Changes to a nanobody against immunity protein 53

The target is immunity protein 53 of a polymorphic toxin system, from Actinoplanes xinjiangensis.

Target sequence: MRYLIFFETPDGGWRVPRQTLMTRLSTDWPGATLVPAAEMGVTRQRDVGWTYAEDGADIEGWSATDGSGISLEGDDDLTARFAAWYRSLVPDGITVRFSDEMYSFDVEVPAGASPGEVAELLRTS

Starting nanobody, numbered sequentially along the chain: QVQLVESGGSLVQPGGSLRLSCAASGRTLSNYVFGWFRQAPGKEREFVAAIFWPLADTNYADSAKGRFTLSRDNTKNTVYLQMNSLKPDDTAVYYCAAGTPGSGPMNPEKVQYWGQGTQVTVSS

Backbone model:
């Protein structure tokens, strides 16, 4: 199951800078591996891709080219941890939302949400 | 209210290509999922492809994967379905659909907005 973590702002509003995302990936997730540009697909809708593995669990993530969100696919615990981490990159005053690839739910990720709180959103959605 | 207008349906030969358009109007699209469904004579309306407008995240039915490509144009508020390698089995009325996440808009019973439909015919 692929999950979507995203936000919207007025036209020309704030976005997660590409360099901020890349720096924070390397700093906060030691061992994350960037996906080579040749493997990102042809649509130009994905910008930064990564994989991460920990204790037999793994996850793949990618960012939207316009900096408005990420997609996550993999272990549910890692999904919750990466979603909470991504929320922490977005200013508190911006509403961050969480959905699945089938669009079966749409819930807010509160500012300061812990991985445990996000895992509960996954479980109860 | 959101209004959806399809265009581009035509008669094509097997192996041919066609591009369908769905123009959306009425409000900001920032929280909408747009999709294409199709209905062949005597069959149920079936899902073809969907795009979540904010991230341009796409999903395809198995029958469409590898042959159909969904895209969007922010400046025209339009979703496109590029259909390649068309087969007679692709003959149907194609409907544009839209809804918000959480309603399950990939289920035809939960779609909030439908277009009028556009006929695609792939003649053998």
């Amino acid at each position: 199951m692929r999950y979507l973590i995203f936000f919207e702002t007025p036209d020309g509003g704030w976005r997660v800078p590409r360099q901020t995302l890349m720096t924070r990936l390397s700093t906060d997730w030691p061992g994350a591996t960037l996906v080579p540009a040749a493997e990102m697909g042809v649509t130009r809708q994905r910008d930064v891709g990564w994989t991460y593995a920990e204790d037999g669990a793994d996850i793949e993530g990618w960012s939207a080219t316009d900096g408005s969100g990420i997609s996550l696919e993999g272990d549910d615990d890692l999904t919750a941890r990466f979603a909470a981490w991504y929320r922490s990159l977005v200013p508190d005053g911006i509403t961050v939302r969480f959905s699945d690839e089938m669009y079966s739910f749409d819930v807010e990720v509160p500012a300061g949400a812990s991985p445990g709180e996000v895992a509960e959103l996954l479980r109860t959605s | 209210q959101v209004q959806l207008v399809e265009s581009g349906g035509s008669l094509v030969q097997p192996g041919g290509s066609l591009r369908l358009s769905c123009a959306a109007s009425g409000r900001t699209l920032s929280n909408y999922v747009f999709g294409w469904f199709r209905q062949a004579p005597g069959k149920e309306r079936e899902f073809v492809a969907a795009i979540f407008w904010p991230l341009a995240d796409t999903n395809y039915a198995d029958s469409a994967k590898g042959r159909f490509t969904l895209s969007r144009d922010n400046t025209k508020n339009t979703v496109y379905l590029q259909m390649n390698s068309l087969k007679p089995d692709d003959t149907a009325v194609y409907y544009c659909a839209a809804g918000t996440p959480g309603s399950g808009p990939m289920n035809p019973e939960k779609v909030q907005y439908w277009g009028q439909g556009t006929q695609v015919t792939v003649s053998s």

Every structure here, and every gain or loss in binding, is a computational estimate rather than a measurement.

1. Introducing P54F into the binder greatly decreases its predicted affinity. Pro54, in the binder's CDR2 loop, only grazes target Asp66 and Ser68. With phenylalanine there, the nanobody has no reliable placement on the target, perhaps because a large, rigid ring fits this spot poorly. The starting design remains the best design so far.

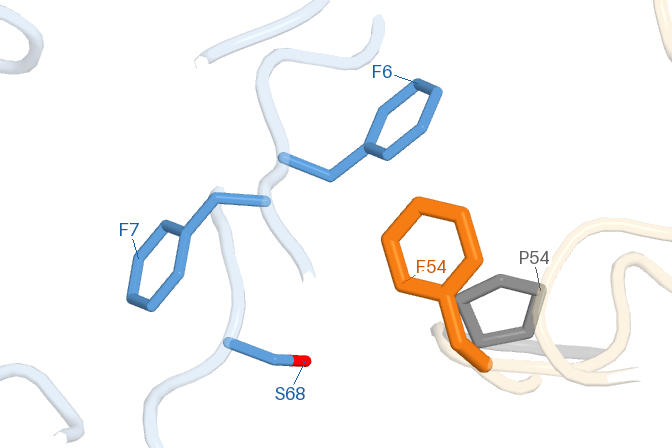
P54F laid onto the earlier pose, with the old side chain gray, the new one orange, and target Phe6, Phe7 and Ser68 blue. Here and below, any dashes link polar atoms that lie close in one sampled model; a bond that most other predictions lack is treated as absent in the text.

2. If N31S, L55F and P101T are applied, binding is expected to go down sharply. Beforehand, binder Asn31 hydrogen-bonds to target Arg97, Leu55 rests against target Leu4, Phe6 and Gly69, and Pro101 lies against target Asp106. Serine may be too short and phenylalanine too broad, but the variant's pose is uncertain and no single change can be blamed.

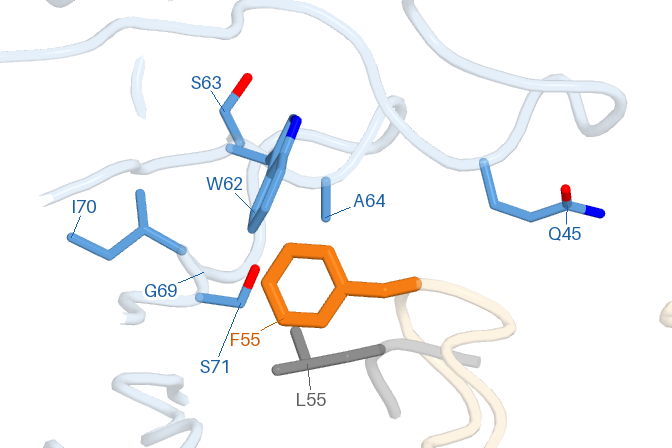
L55F with target Gln45, Trp62, Ala64 and Gly69.

3. The predicted consequence of L55Y is weakened binding. Binder Leu55 covers a nonpolar patch on the target's strands, and tyrosine brings a wider ring and a polar hydroxyl. That may suit the patch less well, though there is no dependable pose to confirm it.

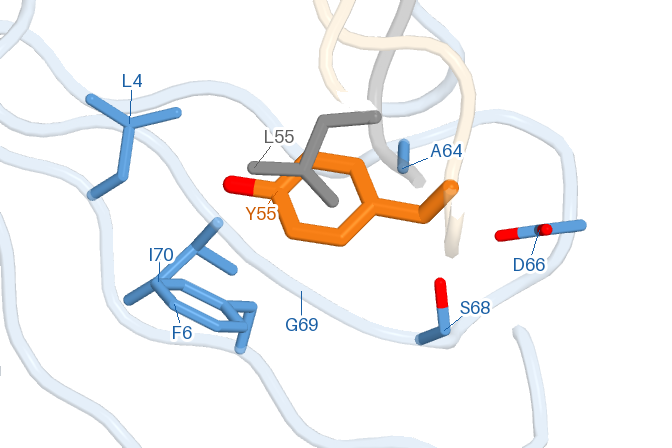
L55Y with target Leu4, Phe6 and Gly69.

4. Put simply, N31K with F52M is predicted to make this binder stick much less tightly. Lysine puts a positive charge where binder Asn31 meets the positive target Arg97, and methionine removes the binder ring that contacts target Phe6 and Tyr103. Either could hurt, and the new contacts cannot be assigned.

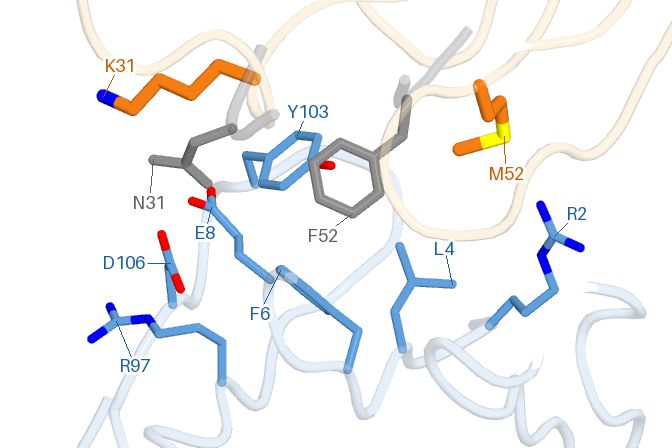
F52M and N31K with target Phe6, Arg97 and Tyr103.

5. Introducing S30V, L55I and D57F decreases predicted affinity. Binder Val30 cannot keep serine's hydrogen bond to target Glu8, and Ile55 retains only target Phe6 among leucine's partners. Binder Asp57 forms a salt bridge with target Arg2 and hydrogen-bonds to Tyr103, whereas Phe57 lies against target Leu4, Ala64, Gly69 and Ile70. The nanobody shifts: its Pro54 reaches target Glu8, its Thr58 hydrogen-bonds to target Gln45, and its Met106 leaves target Tyr103. The new contacts apparently do not repay those lost.

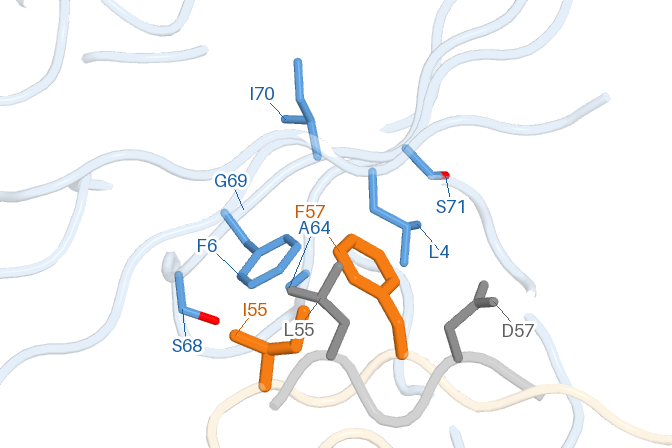
D57F and L55I with target Leu4, Phe6, Ala64, Gly69 and Ile70.

6. If N59G and P101L are applied, computed binding goes down steeply. Binder Asn59 hydrogen-bonds to the backbone of target Glu101, and glycine has no side chain to do so. Leucine also adds bulk where binder Pro101 meets target Asp106. The complex is too uncertain to show which matters more.

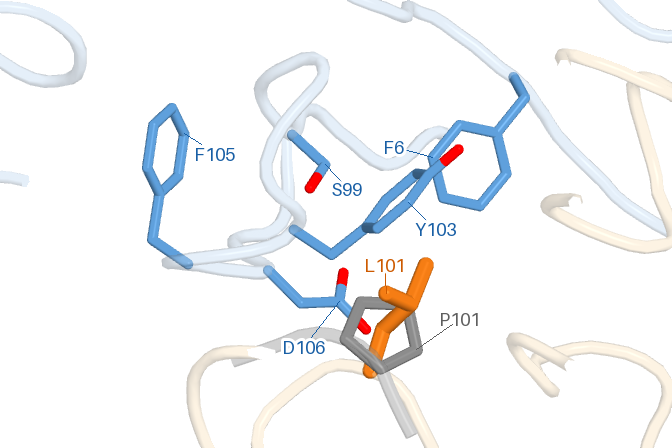
P101L laid onto the earlier pose, with target Phe6, Tyr103 and Asp106.

7. The predicted consequence of F52Y is greatly weakened binding. The change adds only a hydroxyl to the binder ring lying against target Phe6 and Tyr103, yet no convincing pose remains. A reasonable inference is that this site lacks either room or a hydrogen-bond partner for that group.

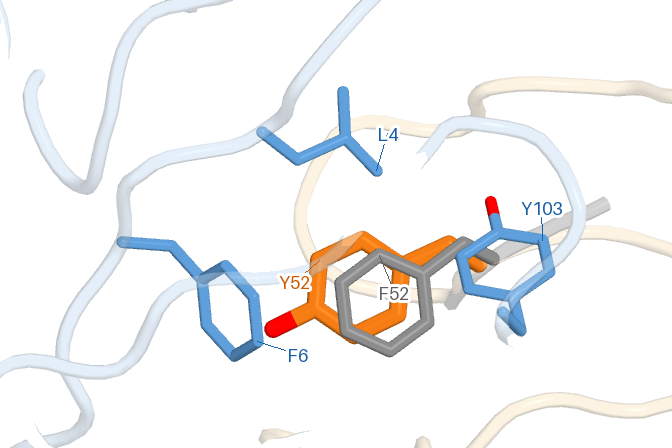
F52Y with target Leu4, Phe6 and Tyr103.

8. Put simply, G102L, P105E and M106L are expected to make the binder stick far less tightly. All three alter CDR3 around target Tyr103: binder Gly102 hydrogen-bonds to it backbone to backbone, Pro105 leans on it, and Met106 touches both it and target Met102. The variant cannot be placed reliably. Replacing flexible glycine and rigid proline may reshape the loop.

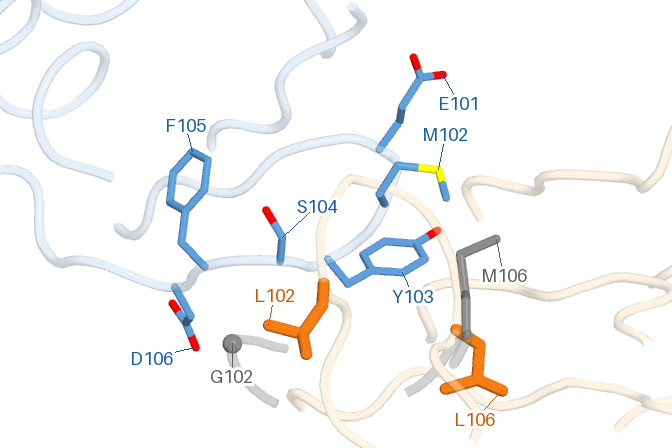
G102L and M106L laid onto the earlier pose, with target Met102 and Tyr103.

9. Introducing V33W, S103V and M106W greatly decreases modelled affinity. Binder Val33 and Met106 already sit against target Tyr103, while binder Ser103 only brushes it. Two tryptophans could overcrowd this region, although no trustworthy pose is available to show a clash.

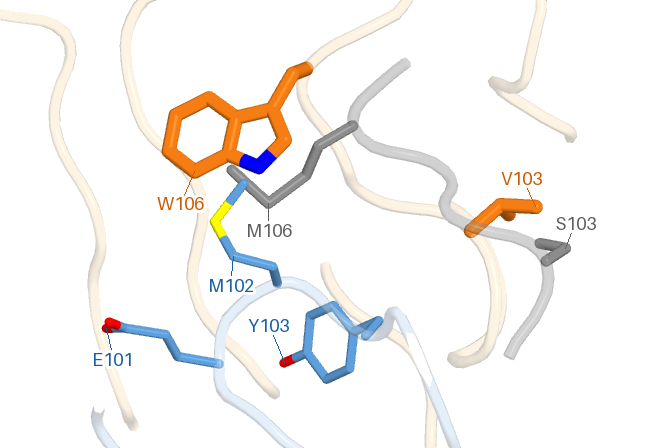
M106W and S103V with target Glu101, Met102 and Tyr103.

10. If F52W, P101H and G102R are applied, binding is predicted to fall a long way. Each change enlarges a binder residue already in contact: Phe52 with target Phe6 and Tyr103, Pro101 with target Asp106, and Gly102 with the target backbone. Crowding is plausible, but the new arrangement is unresolved. The starting design is still the best design so far.

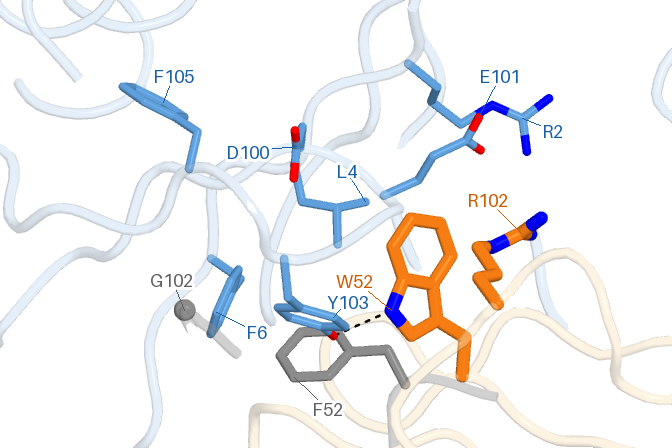
F52W and G102R with target Leu4, Phe6 and Tyr103.

11. The predicted consequence of D57Y, P101V and G104K is strengthened binding. Binder Tyr57 gives up aspartate's salt bridge and its bonds to target Tyr103, but lies along target Arg2, Leu4 and Glu101, hydrogen-bonding to the last. Binder Val101 keeps proline's contact with target Asp106 and adds target Phe6 and Tyr103. Where binder Gly104 hardly meets the target, Lys104 touches target Ser104 and bonds backbone to backbone with target Tyr103, as binder Ser103 now does too. A closer CDR3 fit may explain the gain, though no change is isolated. All three are carried forward.

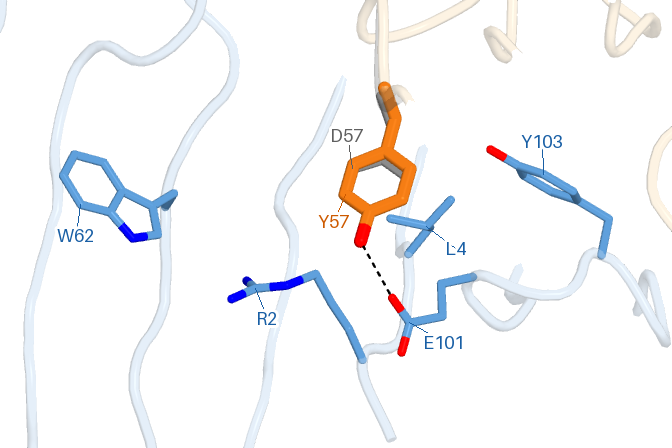
D57Y with target Arg2, Leu4, Glu101 and Tyr103.

12. Put simply, Y57D with N107D is predicted to make the binder stick more tightly than variant 11. Restored Asp57 regains the salt bridge to target Arg2 and hydrogen bonding to target Tyr103, and binder Thr58 recovers its backbone hydrogen bond to that arginine. Meanwhile, binder Phe52 loses contact with target Leu4, and binder Asn59 and Ser103 lose hydrogen bonds to target Tyr103. Binder Asp107, like the asparagine before it, makes no lasting target contact. The restored charge pair is the likelier cause, but an indirect effect of Asp107 is possible. This becomes the best design so far.

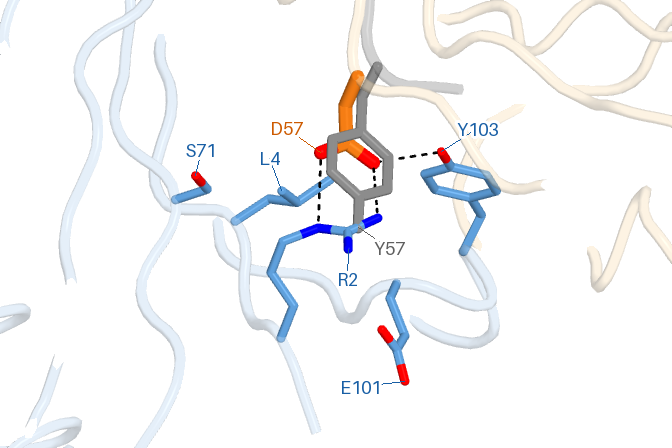
Y57D with target Arg2, Leu4, Glu101 and Tyr103.

13. Introducing V101P greatly decreases predicted affinity. Binder Pro101 keeps only target Asp106, giving up valine's contacts with target Phe6 and Tyr103. Farther away, binder Ser30 loses its hydrogen bond to target Glu8, and binder Leu55 parts from target Gly69. This lone reversal shows that valine matters in this design, probably through nonpolar packing or a less constrained backbone. Val101 stays.

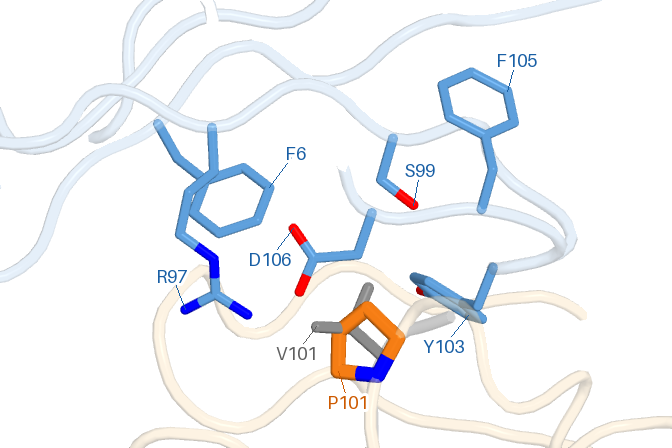
V101P with target Phe6, Tyr103 and Asp106.

14. If P54L is applied, binding is expected to go up. Binder Pro54 merely skims target Asp66 and Ser68, whereas Leu54 reaches the ring of target Phe6. Flexible leucine may fit where the phenylalanine of variant 1 does not, though those variants also differ elsewhere. Leu54 joins the best design so far.

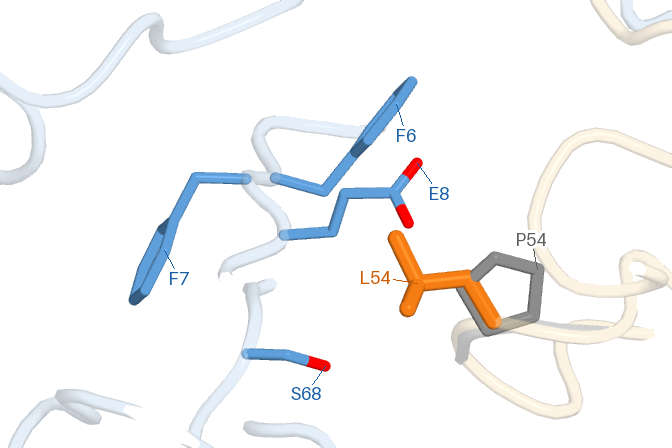
P54L with target Phe6, Phe7, Glu8 and Ser68.

15. The predicted consequence of L55Q and T58S is much weaker binding. Binder Leu55 covers target Leu4, Phe6, Ser68 and Gly69, while polar Gln55 retains only Phe6. Binder Ser58 loses threonine's backbone hydrogen bond to target Arg2 and only grazes target Arg2 and Tyr103. Both losses may loosen CDR2, and neither change is kept.

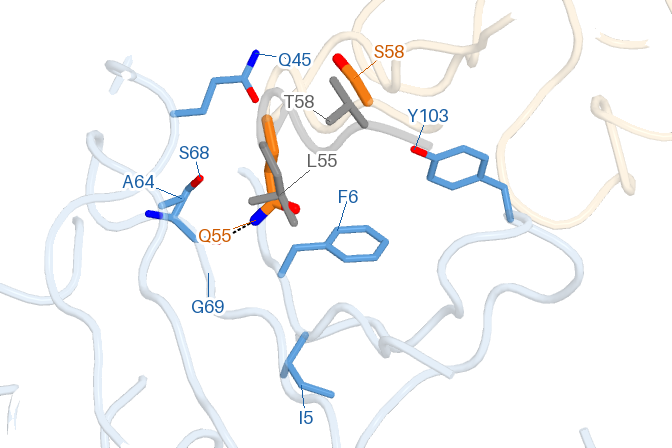
L55Q and T58S with target Phe6, Ser68, Gly69 and Tyr103.

The best design overall is variant 14, which carries P54L, P101V, G104K and N107D. Its interface is modelled with confidence, and it is predicted to bind far better than the starting design.

Final sequence: QVQLVESGGSLVQPGGSLRLSCAASGRTLSNYVFGWFRQAPGKEREFVAAIFWLLADTNYADSAKGRFTLSRDNTKNTVYLQMNSLKPDDTAVYYCAAGTVGSKPMDPEKVQYWGQGTQVTVSS

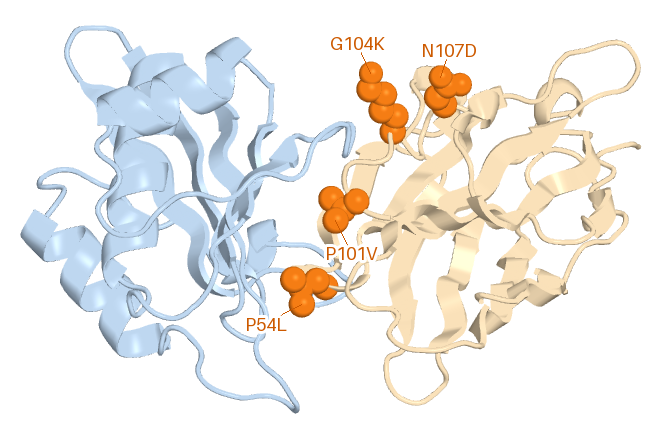
The whole final complex, with the target pale blue, the binder pale orange and the side chains that differ from the start as orange spheres.

The predictions favor a binder that surrounds target Leu4, Phe6 and Tyr103 with closely fitting nonpolar side chains. In the binder, that means phenylalanine at 52, leucines at 54 and 55, and Val33, Pro105 and Met106 against the target tyrosine. Valine is favored over proline at binder position 101, although its contacts do not show up in the final complex, so packing may not be the whole explanation.

The favored design also keeps polar anchors around that patch. Binder Asp57 pairs with target Arg2, supported by binder Thr58, while binder Ser30, Asn31 and Asn59 hydrogen-bond to target Glu8, Arg97 and Glu101, respectively. Binder Gly102 and Lys104 hold target Tyr103 through the backbone, though neither Lys104 nor Asp107 is tested alone.

The clearest things to avoid in the binder are tyrosine at 52 or 55, phenylalanine at 54 and a return to proline at 101. Less directly, the combined changes argue against crowding target Tyr103 with bulky residues or removing several polar anchors at once.